The target was bacterial pyrrolidone-carboxylate peptidase.

Target sequence: MTGPVALVTGSKPFAGLPTNPAELLLPFLDGMMVDGITIIARATPVSRTGLPDHLPALVAEHRPVFVLALGLALGAPDIRIETIAVNACHFAIPDNEGVRPLGGEPIEPGGPAARMASWDAGAVVEAILAQDIPARRSFHAGTHLCNLTLYTYLGALEALGLASPCGFLHLPYLPEQIVWLMRQRGNQPGSAQSSPLELPSMALETQLTAVRAALGALARQAIACGAVPASPPLSSEELLP

Starting minibinder: SGLTEEDKEELKDIFEEEPDHIALQILQGMENIFSLEDIIEALKEIAEDNPELKEKIEKVLKEFIKKVEESR

Backbone model:
Amino acid sequence: MTGPVALVTGSKPFAGLPTNPAELLLPFLDGMMVDGITIIARATPVSRTGLPDHLPALVAEHRPVFVLALGLALGAPDIRIETIAVNACHFAIPDNEGVRPLGGEPIEPGGPAARMASWDAGAVVEAILAQDIPARRSFHAGTHLCNLTLYTYLGALEALGLASPCGFLHLPYLPEQIVWLMRQRGNQPGSAQSSPLELPSMALETQLTAVRAALGALARQAIACGAVPASPPLSSEELLP
Amino acid sequence: SGLTEEDKEELKDIFEEEPDHIALQILQGMENIFSLEDIIEALKEIAEDNPELKEKIEKVLKEFIKKVEESR
């Protein structure tokens, strides 16, 4: 009998950045076991046109007992535990294929105005704070592909009748990304005076600790709410002395 | 029991940064977390403390209340 799996996804790099902490975390998560639940970690494309098909296909393939999506929140000083996804696209920057909706176009025409993330956000916040990592719940995941990812996952789980807790963690910049941005913006010879770059960051190891804490909280919820299937009755073979 | 100071700051930022219809959708989602009364009280506080946002908050709040009443 194959044991229960959970799905963790992280966005590929976007906005001209060479890296994304959401993707960089995935090798440390893929295959880990949390309370008997195996983590399947997958990178996702930064594509408005591709994600609405890609994300439901991942859910259908793996039938996960919980889902955690990871994404970069430009300029955030803390970990954001997202609670609401809205049915709107308003892209401040284009996706990796140049698509940039500007009118609040629905993710799913005719779909609900908002979907509530199904994870216990309070438990996730407390689990991360217990690691001395700053975190807070958020009710605005933006109107870009992070928000689209959460909205689409929630719809996909509902369509398949899966009671799996689902949420989204928004992650700060890495210090290395700040250094990269400083080299792109502030070090050009002959430039006009540049303002100091005052962007916050959080080391990848700290972000990994936060994500592991969130996975623990999600696993406990999935078990408690019955998303993890009940074990079948023991067969006579399993009861043999 | 209501919105925390962090919640109110995020709500203020939403009204500064987002178009009216997106702010409205967020309020509709927030009703799953907070009571209508707590949302209204927070928005009135933000409008009082931030006069530049008052007109937008009042417009969106009026539409929000209308949608809540229509769903009953």

All structures and binding effects described here were computed, not measured.

Round 1 applied p.Ile14Arg + p.Ile33Leu to the starting binder, the first parent. Ile14, in helix 1, lay against target Phe139 and His140, and Ile33, in helix 2, against target Ile84 and Met116. The bottom line was far poorer predicted binding. No reliable complex emerged, perhaps because a charged arginine suited the aromatic patch badly, although neither mutation was tested alone.

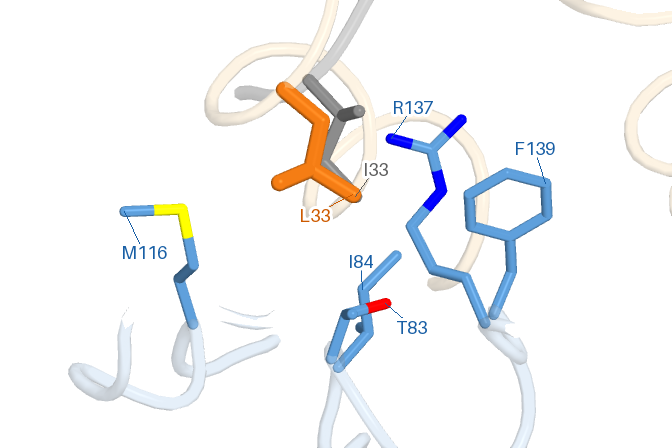
p.Ile33Leu near target Ile84 and Met116, with the old side chain gray, the new one orange and target residues blue. Here and below, any dashes link polar atoms that lie close in one sampled model; only those that persist from model to model count as bonds in the text.

Round 2 tried p.His21Ser + p.Ile33Met in helix 2. His21 only grazed target Gly103 and Gly104, while Ile33 rested on target Ile84 and Met116. With both in place, the binder was predicted to outbind the parent, and replaced it. Ser21 made no lasting contact, whereas Met33 met target Thr83, Ile84 and Arg137. Its longer, flexible chain probably fitted this surface better, though serine may have contributed.

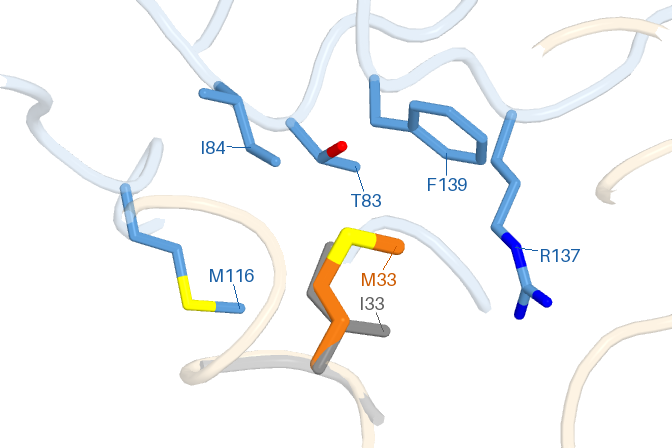
p.Ile33Met among target Thr83, Ile84, Met116 and Arg137.

Round 3 introduced p.Gln25Met in helix 2. The glutamine touched target Val86 and Ala113 and hydrogen-bonded to the target backbone at Asn87 and Ala113. The mutation seemed to leave modelled affinity higher, and was carried forward. Met25 lay across target Val86, Asn87, Ala88 and Ala113, suggesting that nonpolar packing was worth more on this patch than the hydrogen bonds surrendered.

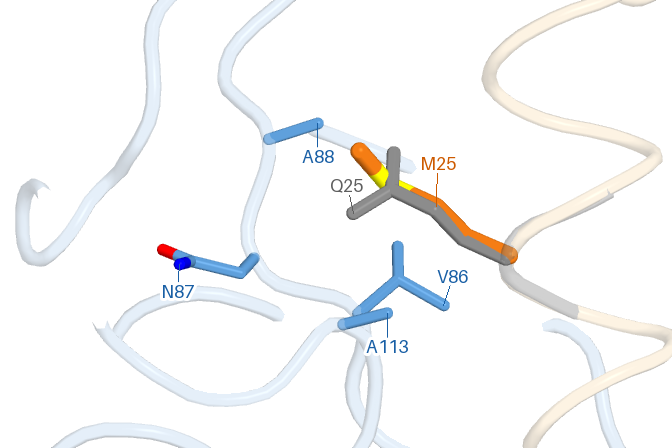
p.Gln25Met beside target Val86, Asn87, Ala88 and Ala113.

Round 4 combined p.Leu3Pro + p.Gln28Met. Leu3, in a loop, had no stable target contact, and Gln28, in helix 2, brushed target Ala113. On balance, predicted binding was essentially unaffected, and the parent stayed. Met28 settled against target Ala113 while binder Met33 lost target Ile84, so gain and loss may have cancelled.

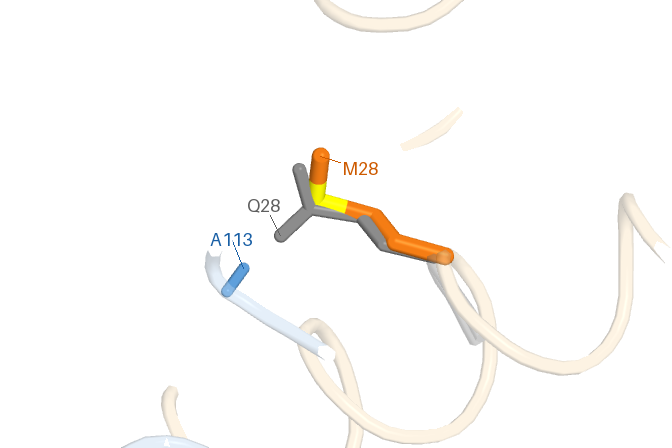
p.Gln28Met beside target Ala113.

Round 5 made p.Leu11Asn in helix 1, where leucine leaned on target Phe139. With asparagine in place, the binder was predicted to fall far short of the parent. It could not be placed confidently on the target. A small polar amide was probably a poor substitute for leucine, whether in covering the ring or in supporting the binder's own fold.

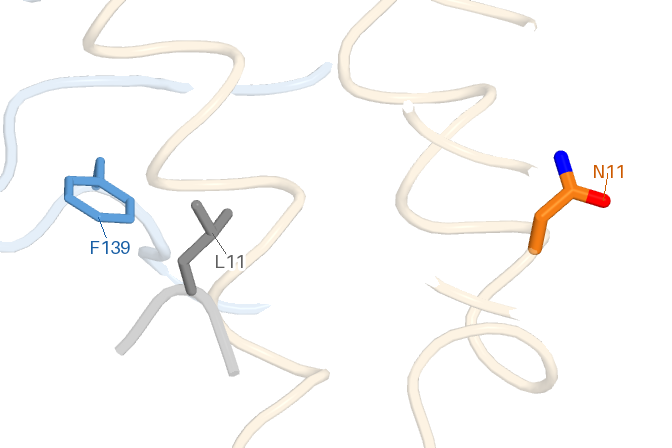
p.Leu11Asn laid onto the parent's pose, near target Phe139.

Round 6 tested p.Glu10Arg + p.Phe34Val. Glu10, in helix 1, lay along target Ser138 and Phe139, hydrogen-bonding to that serine and the neighbouring backbone. The binder's loop residue Phe34 skimmed target Arg137. The pair appeared to leave computed affinity lower. Arg10 lost those bonds and lay against target Arg136, Val34 had no steady partner, and binder Leu3 picked up target Phe139. Repulsion between the arginines was one plausible cause.

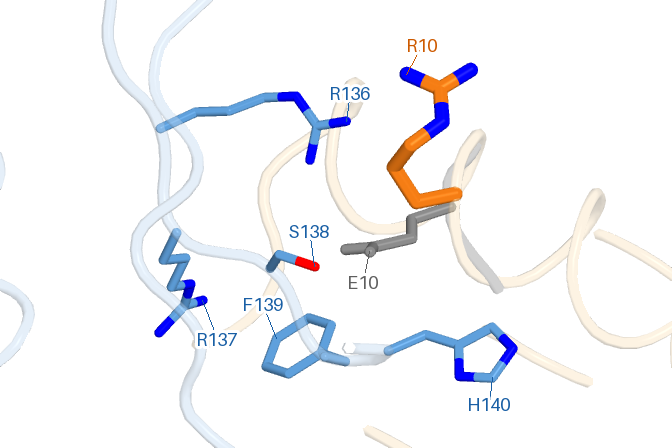
p.Glu10Arg alongside target Arg136 through His140.

Round 7 paired p.Glu10Gln + p.Met33Val. Glu10 hydrogen-bonded to target Ser138 and the backbone of target Phe139 and His140; Met33 in this parent spanned target Thr83, Ile84, Met116 and Arg137. The upshot was little change in predicted binding, and neither mutation was kept. Gln10 bonded to the target backbone at Arg137 and Phe139, while Val33 scarcely reached the target. Either both were tolerated or glutamine offset the lost packing.

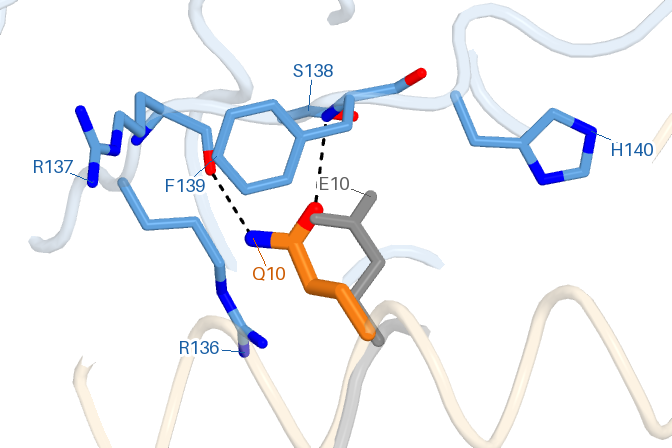
p.Glu10Gln alongside target Arg137, Ser138 and Phe139.

Round 8 brought p.Glu6Asp + p.Leu11Tyr to helix 1. Glu6 had no regular target partner, and Leu11 touched target Phe139. So altered, the binder was expected to underperform the parent. Tyr11 still met that ring, Asp6 stayed unengaged, and binder Ile22 gained target Ala88. These contacts did not explain the decline, though tyrosine's bulk or hydroxyl may have fitted poorly.

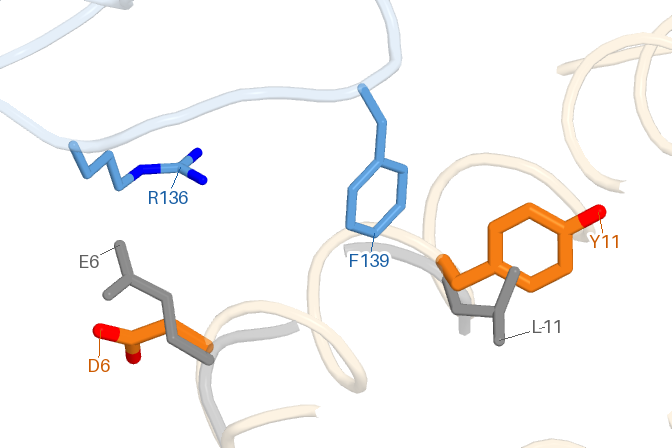
p.Glu6Asp + p.Leu11Tyr with target Arg136 and Phe139.

Round 9 examined p.Glu16Ala, at a helix 1 position without sustained target contact. It seemed to leave predicted affinity about where it was, and the parent stood. Alanine likewise stayed clear of the target, suggesting that this side chain mattered little to recognition.

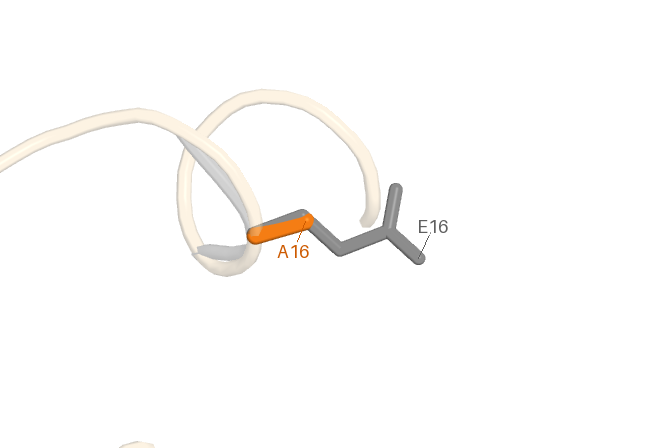
p.Glu16Ala, with no target residue near enough to draw.

Round 10 joined p.Gln28Asp + p.Met33Val. Gln28 grazed target Ala113, and Met33 covered target Thr83, Ile84, Met116 and Arg137. The net result was poorer modelled binding. Both new residues made only glancing contact, although binder Ile22 gained target Ala88. Since Val33 had appeared without a net penalty in round 7, aspartate, a poor helix former, may have shared responsibility with the lost packing.

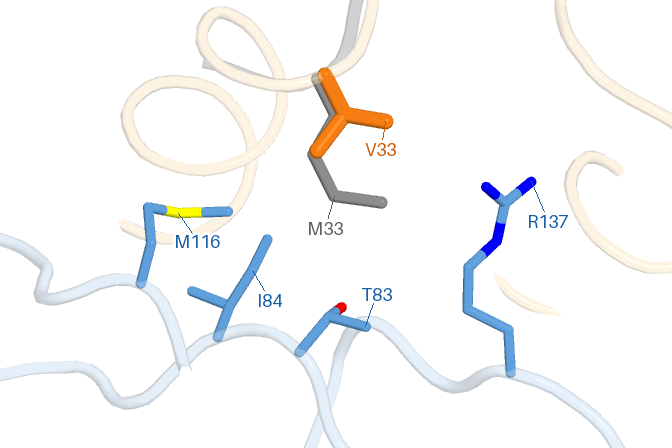
p.Met33Val among target Thr83, Ile84, Met116 and Arg137.

Round 11 applied p.Asp7Ile + p.Asn32Val. Asp7, in helix 1, formed a salt bridge with target Arg137 and touched target Phe139; Asn32, in helix 2, rested on target Met116. With these mutations, the binder was predicted to trail the parent by a wide margin. Both positions kept their packing partners, but the salt bridge vanished, binder Met30 lost target Phe139, and binder Met33 lost target Arg137. The charge pair may therefore have organised the surrounding interface, though its effect was not isolated.

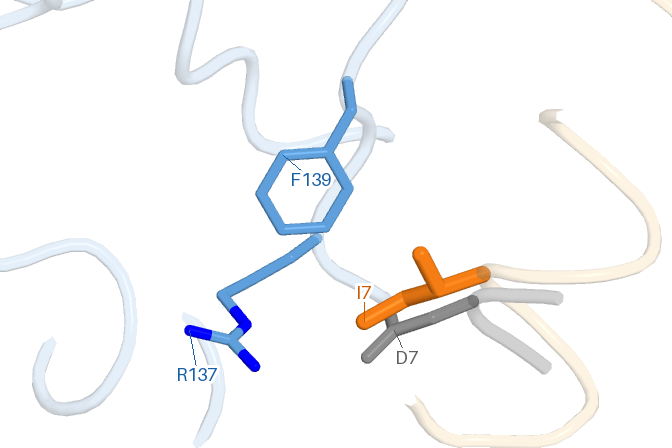
p.Asp7Ile beside target Arg137 and Phe139.

Round 12 tried p.Glu6Gln + p.Met33Gln, replacing an unengaged glutamate and the methionine that lay over target Thr83, Ile84, Met116 and Arg137. Together they appeared to lower computed affinity. Gln6 reached target Arg136. Gln33 hydrogen-bonded to target Thr83 and retained target Met116, but gave up the rest. As at binder position 25, an amide's hydrogen bonding seemed a poor trade for nonpolar coverage.

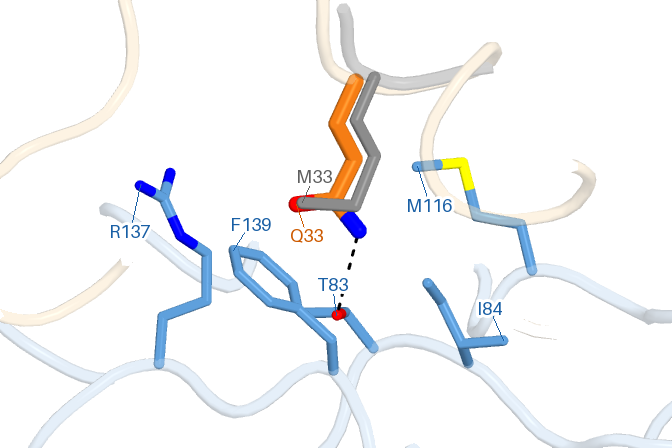
p.Met33Gln among target Thr83, Ile84, Met116 and Arg137.

Round 13 introduced p.Ala23Ile + p.Glu31Asn, at helix 2 positions that made no persistent target contact. The bottom line was improved predicted binding, and this design became the parent. Neither new residue engaged the target, so their contacts offered no explanation. Better internal packing or altered surface charge might have helped indirectly.

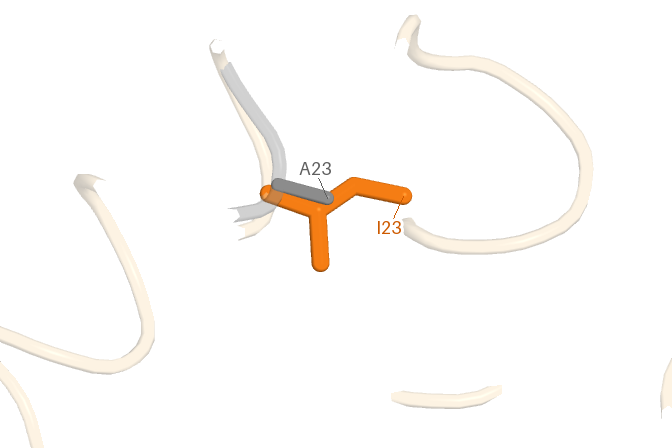
p.Ala23Ile, with no target residue near enough to draw.

Round 14 tested p.Glu10Lys + p.Ile14Val. In the new parent, Glu10 formed a salt bridge with target Arg136 as well as hydrogen bonds to target Ser138 and the Phe139 backbone; Ile14 touched target His140. Carrying both mutations, the binder was expected to bind less well than the parent. Val14 kept its contact, but Lys10 lost glutamate's interactions and approached target Arg80. A positive charge again seemed ill suited to this arginine-rich region.

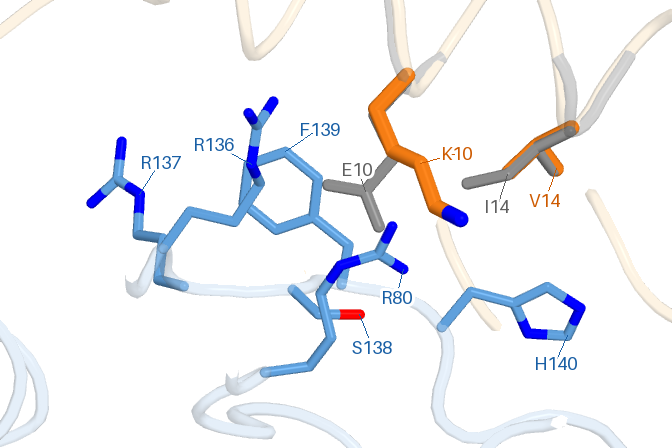
p.Glu10Lys + p.Ile14Val with target Arg80, Arg136 and His140.

Round 15 combined p.Met30Ile + p.Met33Leu in helix 2. Both methionines touched target Ile84 and Phe139, and Met33 also reached target Thr83, Met116 and Arg137. The exchange seemed to leave modelled affinity roughly unchanged, and was not adopted. Both replacements still met target Phe139, and Leu33 retained target Met116. Their reach was narrower, but the remaining hydrophobic contact apparently sufficed.

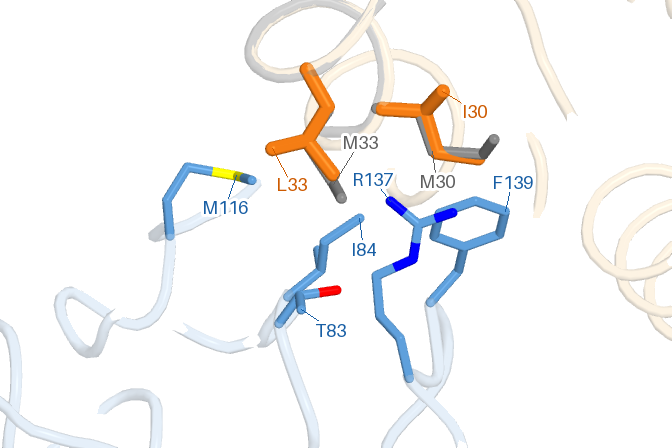
p.Met30Ile + p.Met33Leu with target Ile84, Met116 and Phe139.

Round 16 paired p.Glu10Arg + p.Phe34Gly. Glu10 engaged target Arg136, Ser138 and Phe139, and binder Phe34 now rested on that same phenylalanine. The upshot was far poorer computed binding. Arg10 sat near the like charge of target Arg80, and Gly34 held no contact. Repulsion, lost polar and aromatic interactions, and a looser loop could all have contributed.

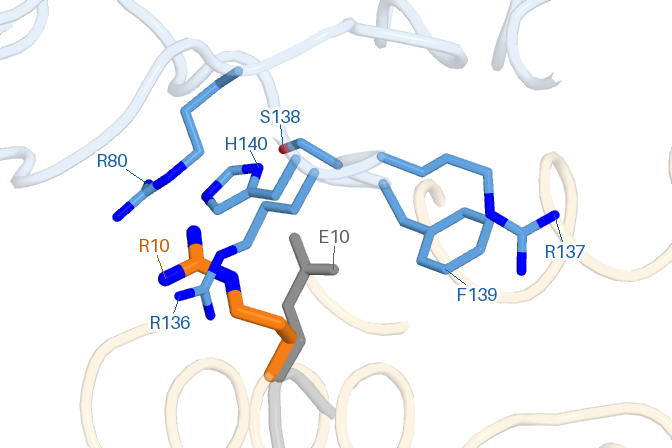
p.Glu10Arg with target Arg80, Arg136, Ser138 and Phe139.

Round 17 made p.Gly29Asp + p.Phe34Met. Gly29, in helix 2, lightly touched target Ile84, Ala114 and Met116, while Phe34 leaned on target Phe139. With the pair in place, the binder was predicted to underperform the parent severely. No dependable binding arrangement was found. Aspartate may have forced bulk and charge into a tight, nonpolar gap, although the missing aromatic ring could also have mattered.

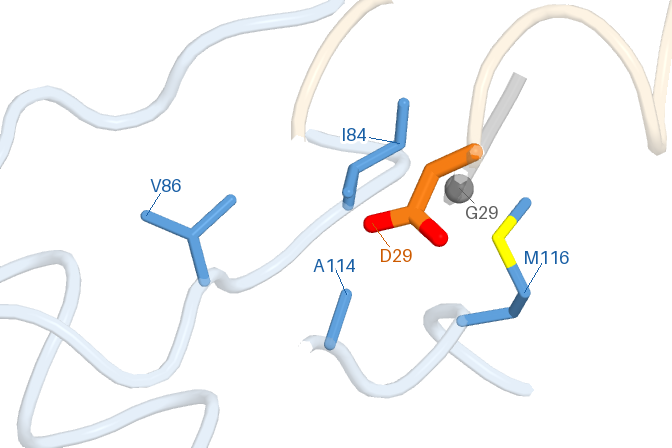
p.Gly29Asp near target Ile84, Val86, Ala114 and Met116.

The best design came from round 13. It carried p.His21Ser + p.Ala23Ile + p.Gln25Met + p.Glu31Asn + p.Ile33Met and was predicted to bind far better than the starting design, through a confidently modelled interface.

Final sequence: SGLTEEDKEELKDIFEEEPDSIILMILQGMNNMFSLEDIIEALKEIAEDNPELKEKIEKVLKEFIKKVEESR

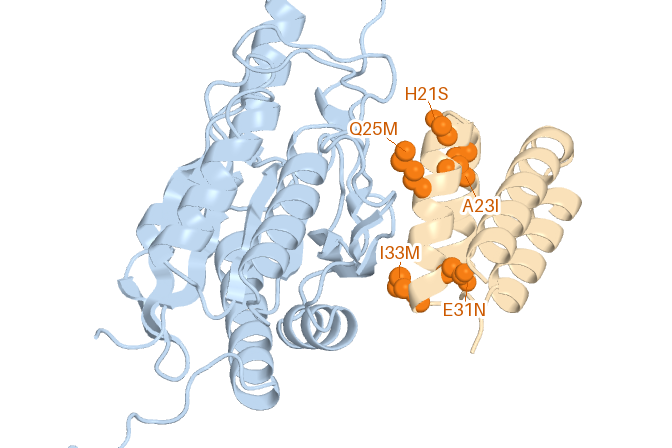
The final complex, with the target pale blue, the binder pale orange and side chains that differ from the start as orange spheres.

Overall, the predictions favoured a binder that covered target Ile84, Val86, Met116 and Phe139 with nonpolar side chains and offered acidic partners to target Arg136 and Arg137. On the binder, that meant Met25, the only gain traced to a single mutation, sizeable hydrophobic residues at positions 30 and 33, and retention of Leu11 and Phe34. Binder Asp7 and Glu10 supplied the salt bridges, though glutamine appeared tolerable at position 10. Binder Ile14, Glu18 and Ile26 surrounded target His140, while binder Ile22 and Asn32 rested on target Thr143 and Met116, respectively.

The predictions disfavoured asparagine at binder position 11. On the less certain evidence of paired mutations, they also argued against positive charge at 10 or 14, loss of the acid at 7, tyrosine at 11, aspartate at 28 or in place of Gly29, and a polar side chain at 33.